The target was the putative catalytic core domain of a bacterial MazG NTP pyrophosphohydrolase: MSNTMFPINHALNGGDDCPTECGDWLSDVGAEIHANKLRHGWKVTTSEDWEDQHEIPAVLALIHSEVSEALEAFRKNDRANFEEELADIGIRLIGLSHGMGIDLKTAIFEKVRRNRVREYRHGGKRV

The starting binder was this nanobody, numbered sequentially along its chain: QVQLVESGGGLVQAGGSLRLSCTASGYTGVFDVMAWYRQAPGKERELVAAITRGGSAIYADSVKGRFTISRDNTKNTVSLQMDSLKPEDTAVYYCNAIDKYKEYGGYEDFWGQGTQVTVSS

The two are predicted to dock like this:
């Protein structure tokens, strides 16, 4: 009779991921971006900025700028710069979400879950 | 010292056109984003249009198809062509320029003093 001391639980514990019980590296990165912005004297986004018509439009315009630079890098066959521009998009998106108090991890998982149960295009029936 | 100077504001009849211009001085680089904001009496300041270094533009829905933003990177100039003007376009229009820092997603921005646009019926 073998005693199963091996971690069969590793295989089973990952069967149903739960956003609230999983690690939240998006929140950890957001906190680091926030702290570093403060240390260097940069403005941080806050929930109060929803009422101000500048900060959020500025950050979204900057994300658009990074997307444009990523496209230019792709057109120039510059893989290294393309990857850096994608990272810049991420930094600005995560920083915005964190400053606004948005739980980006949960929002993404809920959207992915919702999309998983959507019907196939056009309801699946053609005729 | 970076300074943004707007020009081209004024009084115009509904259906008319104006072209706003803004030139930066004291800056030798190319701004990552240049933009126009406006503030009508009793309202919050709002984005009208923004344009990236590469020429990609975004617009507020209320001005799409009527306004065109453009820039000249060699002169650090941004312009707003405003066609089919309406009384609700009446506002102070502000030039904005953004210089970004890659580290930590920082940025620094600069503002003009604003130029009045008045559209009469």
């Amino acid at each position: 009779m073998s005693n199963t001391m091996f971690p069969i639980n590793h295989a089973l514990n990952g069967g149903d991921d739960c956003p609230t019980e999983c690690g939240d590296w998006l929140s950890d990165v957001g906190a680091e971006i926030h702290a570093n912005k403060l240390r260097h004297g940069w403005k941080v986004t806050t929930s109060e900025d929803w009422e101000d018509q500048h900060e959020i439009p500025a950050v979204l315009a900057l994300i658009h700028s990074e997307v444009s630079e990523a496209l230019e890098a792709f057109r120039k066959n510059d893989r290294a710069n393309f990857e850096e521009e994608l990272a810049d998009i991420g930094i600005r998106l995560i920083g915005l979400s964190h400053g606004m108090g948005i739980d980006l991890k949960t929002a993404i998982f809920e959207k992915v879950r919702r999309n998983r149960v959507r019907e196939y295009r056009h309801g699946g029936k053609r005729v | 010292q970076v300074q943004l100077v707007e020009s081209g504001g004024g009084l115009v009849q509904a259906g008319g056109s104006l072209r706003l211009s803004c030139t930066a001085s004291g800056y030798t680089g190319v701004f990552d984003v240049m933009a126009w904001y406006r503030q009508a009496p009793g309202k919050e300041r709002e984005l009208v249009a923004a344009i990236t270094r590469g020429g990609s533009a975004i617009y507020a829905d209320s001005v799409k198809g009527r306004f065109t933003i453009s820039r000249d990177n060699t002169k650090n100039t941004v312009s707003l062509q405003m066609d089919s003007l309406k009384p609700e376009d009446t506002a102070v229009y502000y030039c904005n320029a953004i210089d970004k820092y890659k580290e930590y997603g920082g940025y620094e921005d600069f503002w003009g003093q604003g130029t009045q646009v008045t559209v009469s019926s």

Every structure and effect described here came from a computer model's assessment of the interface, and none was measured.

We began with S56Q/I58R, in the binder's CDR2. Once these replacements were in the sequence, predicted affinity was far lower. Both original residues had rested against target H64, with S56 also hydrogen bonding to it, whereas the variant could not be placed reliably on the target. Two long, polar side chains may have been a poor fit around that histidine, and the starting design remained the parent sequence.

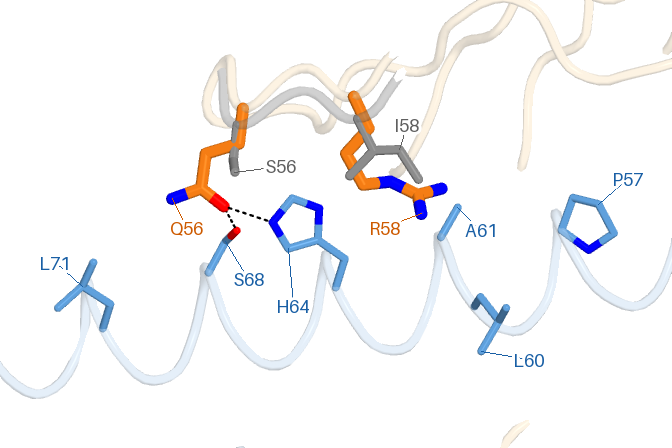
Binder replacements S56Q/I58R are shown near target A61, H64 and S68, with old side chains in gray, new ones in orange and target residues in blue. The close-ups each come from a single predicted structure, whose polar contacts are dashed; a bond that most other predictions lack is treated as absent in the text.

The computed binding call for the next step, K100Q/G106N/Y107A in CDR3, was a large loss. Binder K100 had formed salt bridges with target E66 and E69, hydrogen bonded to S65, and lain against L62 and R92. Binder G106 had made a backbone hydrogen bond to target R92, while Y107 had covered target A58 and L62 and hydrogen bonded to E55. No convincing complex emerged, plausibly because a charge and an aromatic ring disappeared together.

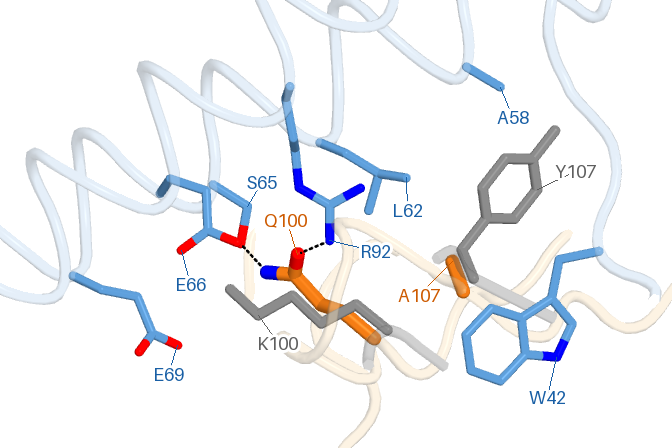
Binder K100Q and Y107A are shown with target A58, L62, E66, E69 and R92.

Seemingly, the V33W/K102M/G105Y variant had far lower predicted affinity than the parent sequence. V33, in CDR1, had touched target A61 and L62. In CDR3, K102 had paired with the target's acidic cluster of E66, E69, E85 and D88, and the G105 backbone had hydrogen bonded to target R92. The variant's position was uncertain, but methionine cannot form salt bridges, and either new ring could have crowded the interface.

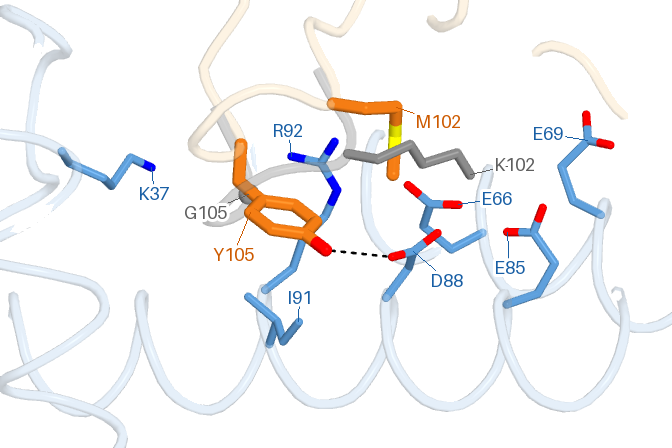
Binder K102M and G105Y appear among target E66, E69, E85, D88 and R92.

In our computational screen, V33M/K100H was predicted to weaken binding severely. The model found no dependable arrangement for the pair of proteins. Histidine is shorter than lysine and mostly uncharged at neutral pH, so it probably could not maintain the bridges to target E66 and E69. The longer methionine beside target A61 and L62 may also have contributed.

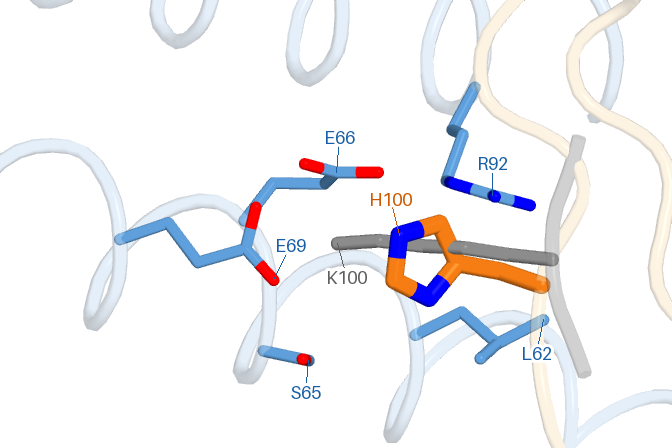
Binder K100H is drawn beside target L62, S65, E66, E69 and R92.

For S56R/A57Y, back in CDR2, the predicted effect on binding was unfavorable. Where the serine had hydrogen bonded to target H64, the arginine only grazed H64 and S68. Binder A57 had made marginal contact with H64, and the tyrosine found no lasting partner. The larger side chains apparently offered nothing to make up for one well-placed hydroxyl.

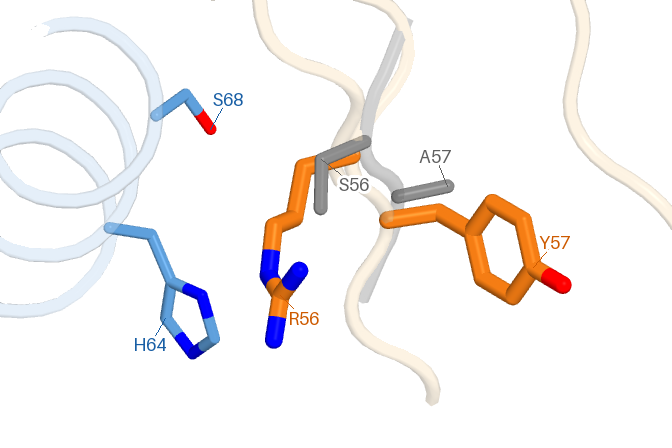
Binder S56R/A57Y is shown next to target H64 and S68.

With V33I/T52V/Y101R in the sequence, predicted affinity was essentially unchanged. Binder I33 kept the contacts with target A61 and L62 and added S65, and V52 in CDR2 sat against target H64 and S65 just as the similarly shaped threonine had. In CDR3, R101 still leaned on target W42, but its backbone hydrogen bond to target R92 was gone, as was the packing of binder K100 against R92. Small gains and losses may have cancelled, and these replacements were not kept.

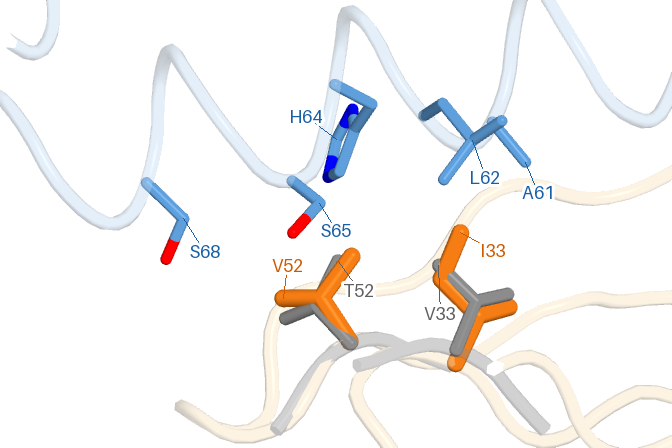
Binder T52V and V33I are shown with target A61, L62, H64, S65 and S68.

For V33L/K100Y, the modelled binding call was a heavy loss. With no trustworthy structure of the variant, the explanation had to come from the old contacts. Leucine preserved the hydrophobic character beside target A61 and L62, though with a different shape. Tyrosine put a bulky, neutral ring where lysine had met two target glutamates, which seemed the likelier problem.

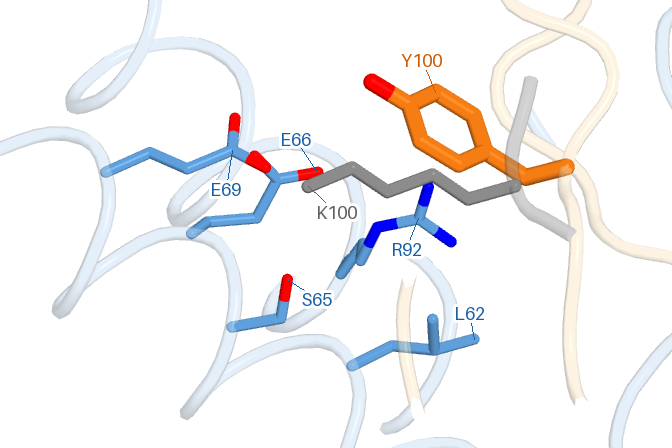
Binder K100Y, with the variant laid onto the earlier design's pose, appears near target L62, S65, E66 and E69.

Compared with the parent sequence, the CDR3 variant Y104F/Y107E appeared to have much lower computed affinity. Binder Y104 had rested on target N36 and H40, and phenylalanine removed only its hydroxyl. Y107E was more drastic, taking the ring away from target A58 and L62 and introducing a negative charge where tyrosine had hydrogen bonded to target E55. Repulsion was a reasonable suspicion, although no clear binding mode was available to check it.

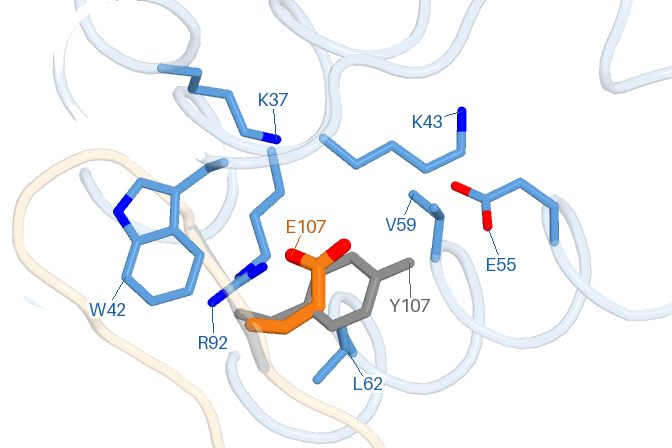
Binder Y107E is drawn with target K43, E55, V59 and L62.

Our screen predicted that K100R/Y101N/Y107P would weaken binding greatly. This step kept a positive charge at binder position 100, but removed the rings that had met target W42, A58 and L62, and the nanobody no longer settled into a reliable position. Proline may have distorted CDR3, or arginine may have fitted poorly into the lysine's site. Retaining the charge was not enough in this combination.

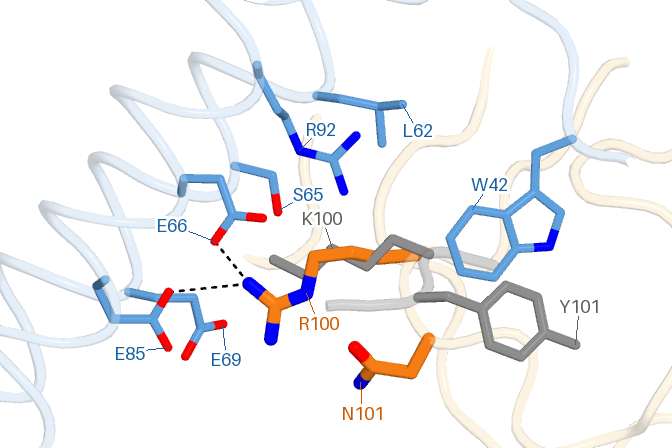
Binder K100R and Y101N are shown among target W42, E66, E69 and R92.

The expected effect of K100Y/Y104T on binding was strongly unfavorable. The lysine that had bridged to target E66 and E69 was removed, along with the ring that had touched target N36 and H40, and the bound geometry was left unresolved. K100Y had now fared badly with two different companions, which cast suspicion on it without isolating it.

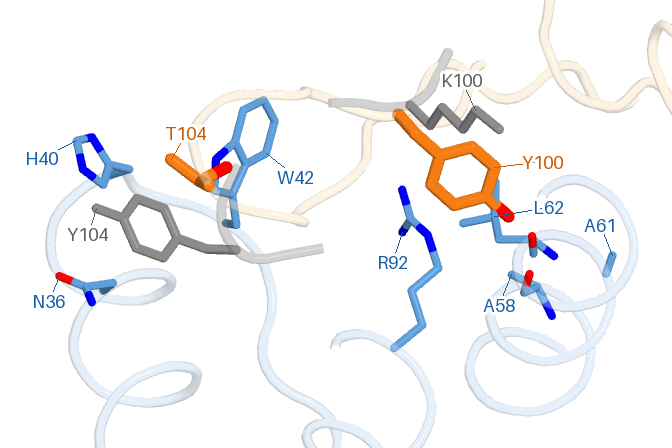
Binder K100Y/Y104T, overlaid on the earlier design's pose, is shown with target N36, H40, W42, L62 and R92.

Once R53K/I98L was in place, predicted affinity was higher. In CDR2, R53 had lacked a consistent partner, whereas the lysine formed a salt bridge with target E69. In CDR3, leucine met the same target residues as isoleucine, A58 and L62. The benefit could have come from the new charge pair, a better hydrophobic fit, or both. This variant became the parent sequence.

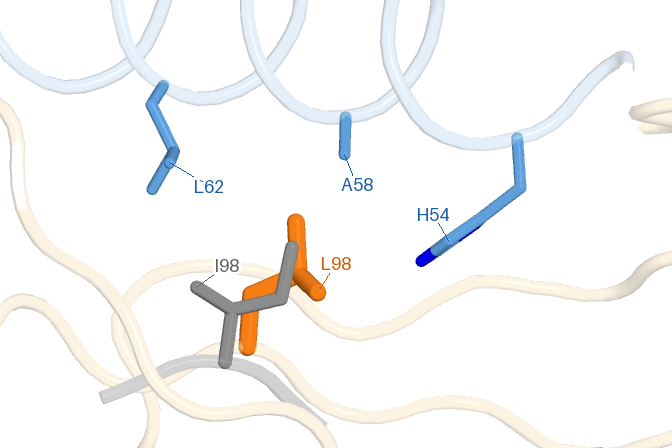
Binder I98L is drawn beside target H54, A58 and L62.

The predicted binding call for Y104N/G106H, in CDR3, was a loss. Both positions had only brushed the target in the new parent sequence. Binder N104 now touched target I33 and N36 and hydrogen bonded to the I33 backbone, while H106 lay against target W42, hydrogen bonded to it, and made a backbone hydrogen bond to R92. However, binder K100 lost its packing against target R92, and binder Y101 lost its packing against W42. The new contacts may have come at their neighbors' expense, though they did not clearly explain the result.

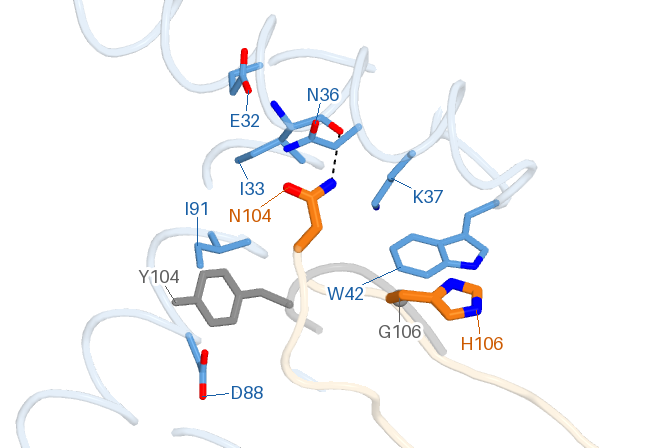
Binder Y104N/G106H appears with target I33, N36, K37 and W42.

The modelled affinity of V33R/G106D seemed to fall far below that of the parent sequence. Binder V33 had occupied the nonpolar patch at target A61 and L62, where a long, charged arginine would probably be costly to bury. Aspartate at binder position 106 could also have restricted the backbone near target W42 and R92. The complex was too uncertain to distinguish these possibilities.

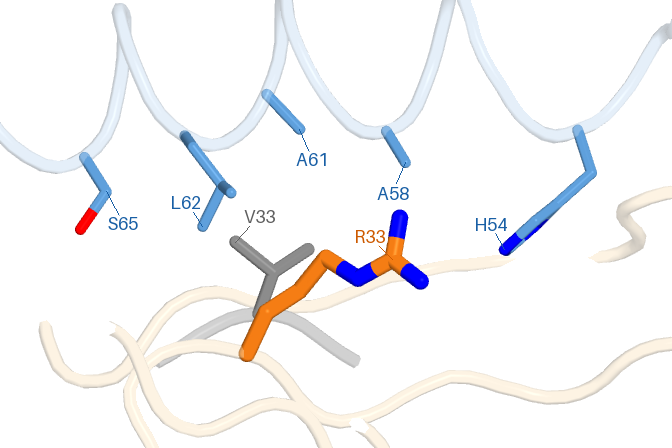
Binder V33R is shown near target A58, A61, L62 and S65.

In the computational screen, the CDR2 step T52D/I58L was predicted to strengthen binding. Binder D52 gave up threonine's contact with target H64, stayed against S65 and gained a hydrogen bond to S68, whose hydroxyl is a natural partner for a carboxylate. Binder L58 kept the contact with target H64 and also reached the small, nonpolar A61. Elsewhere, binder D109 gained a salt bridge to target K43, while binder K53 lost its bridge to E69. The trade appeared worthwhile, and both replacements joined the parent sequence.

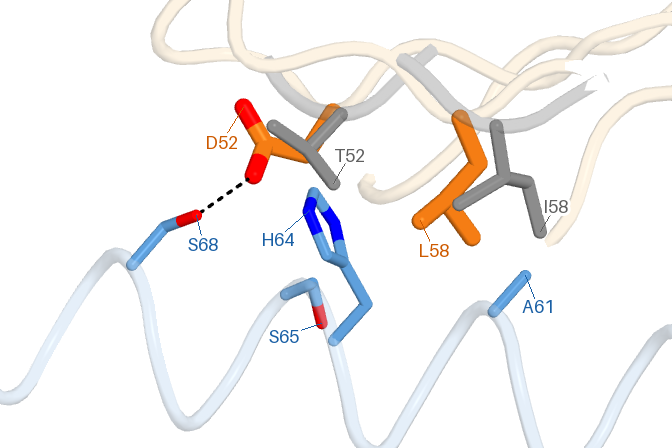
Binder T52D/I58L is drawn with target A61, H64, S65 and S68.

For D52W/L58N/K100V, the computed effect on binding was highly unfavorable. Tryptophan put a large ring in place of the partner for target S68, asparagine made the contact with target A61 and H64 polar, and valine could offer no charge to target E66 and E69. Any of these might have explained why the model produced no credible placement.

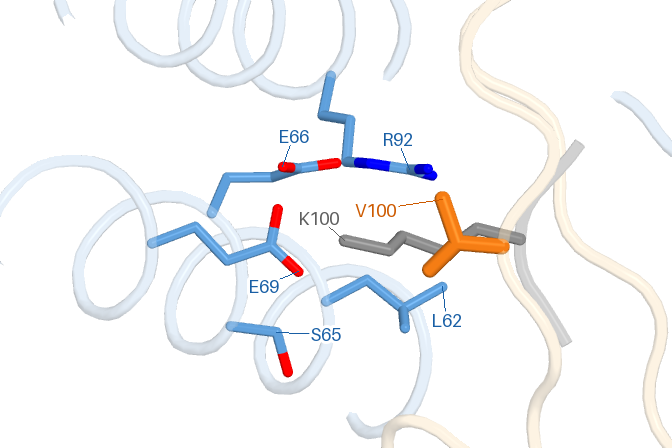
Binder K100V appears beside target L62, S65, E66, E69 and R92.

With G54S/D99R/Y101I introduced, predicted affinity rose. S54, in CDR2, only skimmed target S68, and position 99 in CDR3 had no persistent target contact as either aspartate or arginine. Binder I101 rested on target W42 as tyrosine had, and binder G106 regained its backbone hydrogen bond to target R92. The direct contacts explained little, though a shift in loop shape or a more positive charge near an acidic surface might have helped. All three replacements were carried forward.

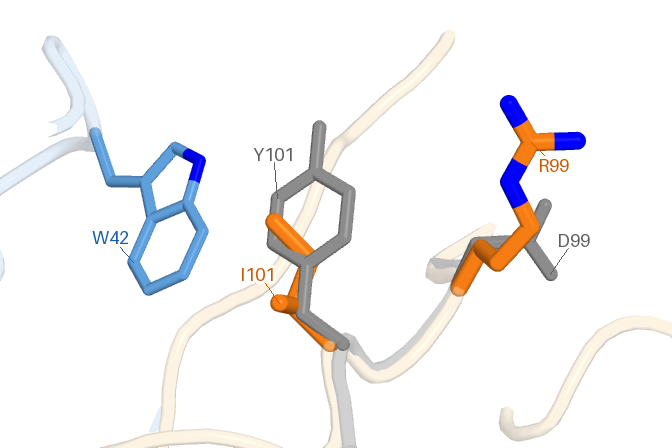
Binder Y101I and D99R are shown with target W42.

The computed binding call for K100A/Y107W was a loss. Alanine surrendered the salt bridges to target E66 and E69 and the hydrogen bond to S65, retaining only faint contact with L62 and R92. Tryptophan kept tyrosine's packing against target K43, E55, A58 and L62 and added V59, but lost the hydrogen bond to E55. Binder K102 picked up bridges to target E66 and E85, and binder Y104 gained a hydrogen bond to target H40 while losing its packing against I33 and W42. Binder E103 also lost its contact with W42. These adjustments apparently compensated only in part, and the parent sequence stood.

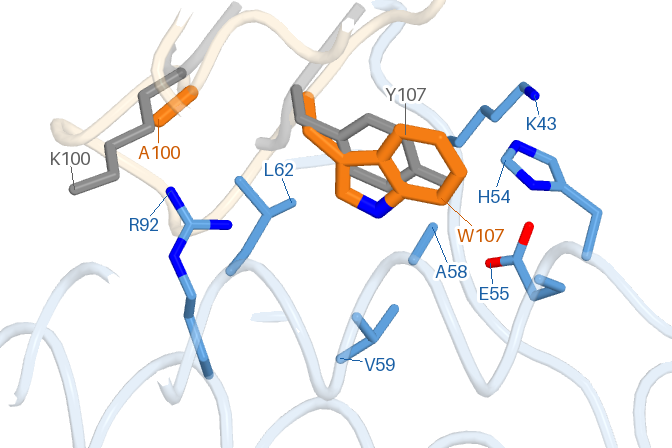
Binder K100A/Y107W is drawn among target K43, E55, A58, V59, L62 and R92.

The best design overall therefore carried T52D/R53K/G54S/I58L/I98L/D99R/Y101I. It was predicted to bind far better than the starting nanobody, through a confidently modelled interface in which binder K53 again paired with target E69.

Its sequence was: QVQLVESGGGLVQAGGSLRLSCTASGYTGVFDVMAWYRQAPGKERELVAAIDKSGSALYADSVKGRFTISRDNTKNTVSLQMDSLKPEDTAVYYCNALRKIKEYGGYEDFWGQGTQVTVSS

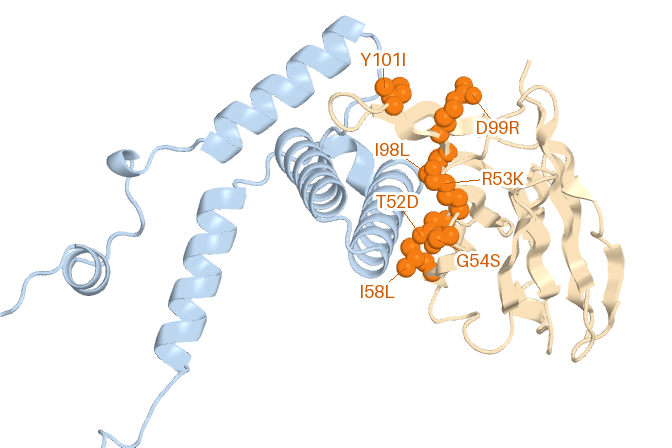
The whole final complex is shown with the target in pale blue, the binder in pale orange and the side chains that differ from the start as orange spheres.

So what did this target want from a binder? The predictions favored a lysine at binder position 100, with its hydrocarbon stem against target L62 and its charged tip meeting S65, E66 and E69. They also favored tyrosine at 107, covering target A58 and L62 while hydrogen bonding to E55, and glycines at 105 and 106, whose backbones engaged target R92. Every variant that changed one of these positions was predicted to bind less well, although none changed just one residue.

Around that core, the predictions favored moderately sized aliphatic side chains at binder positions 33, 58 and 98, facing target A58, A61, L62 and H64, with isoleucine at 101 and tyrosine at 104 against target W42. In CDR2, the preferred design used short polar residues at 52 and 56 to hydrogen bond to target S68 and H64, and lysine at 53 to meet E69. Binder Y37, L47, D109 and W111 supported the interface around target H54 and P57, but were never varied.

The changes to avoid, judging from the combinations tried, were removing the CDR3 lysines, stripping the ring from position 107, putting bulky or charged residues at 33, and lengthening the serine at 56. The predicted gains came from adjusting the surroundings while leaving the central charge pairs and CDR3 glycines in place.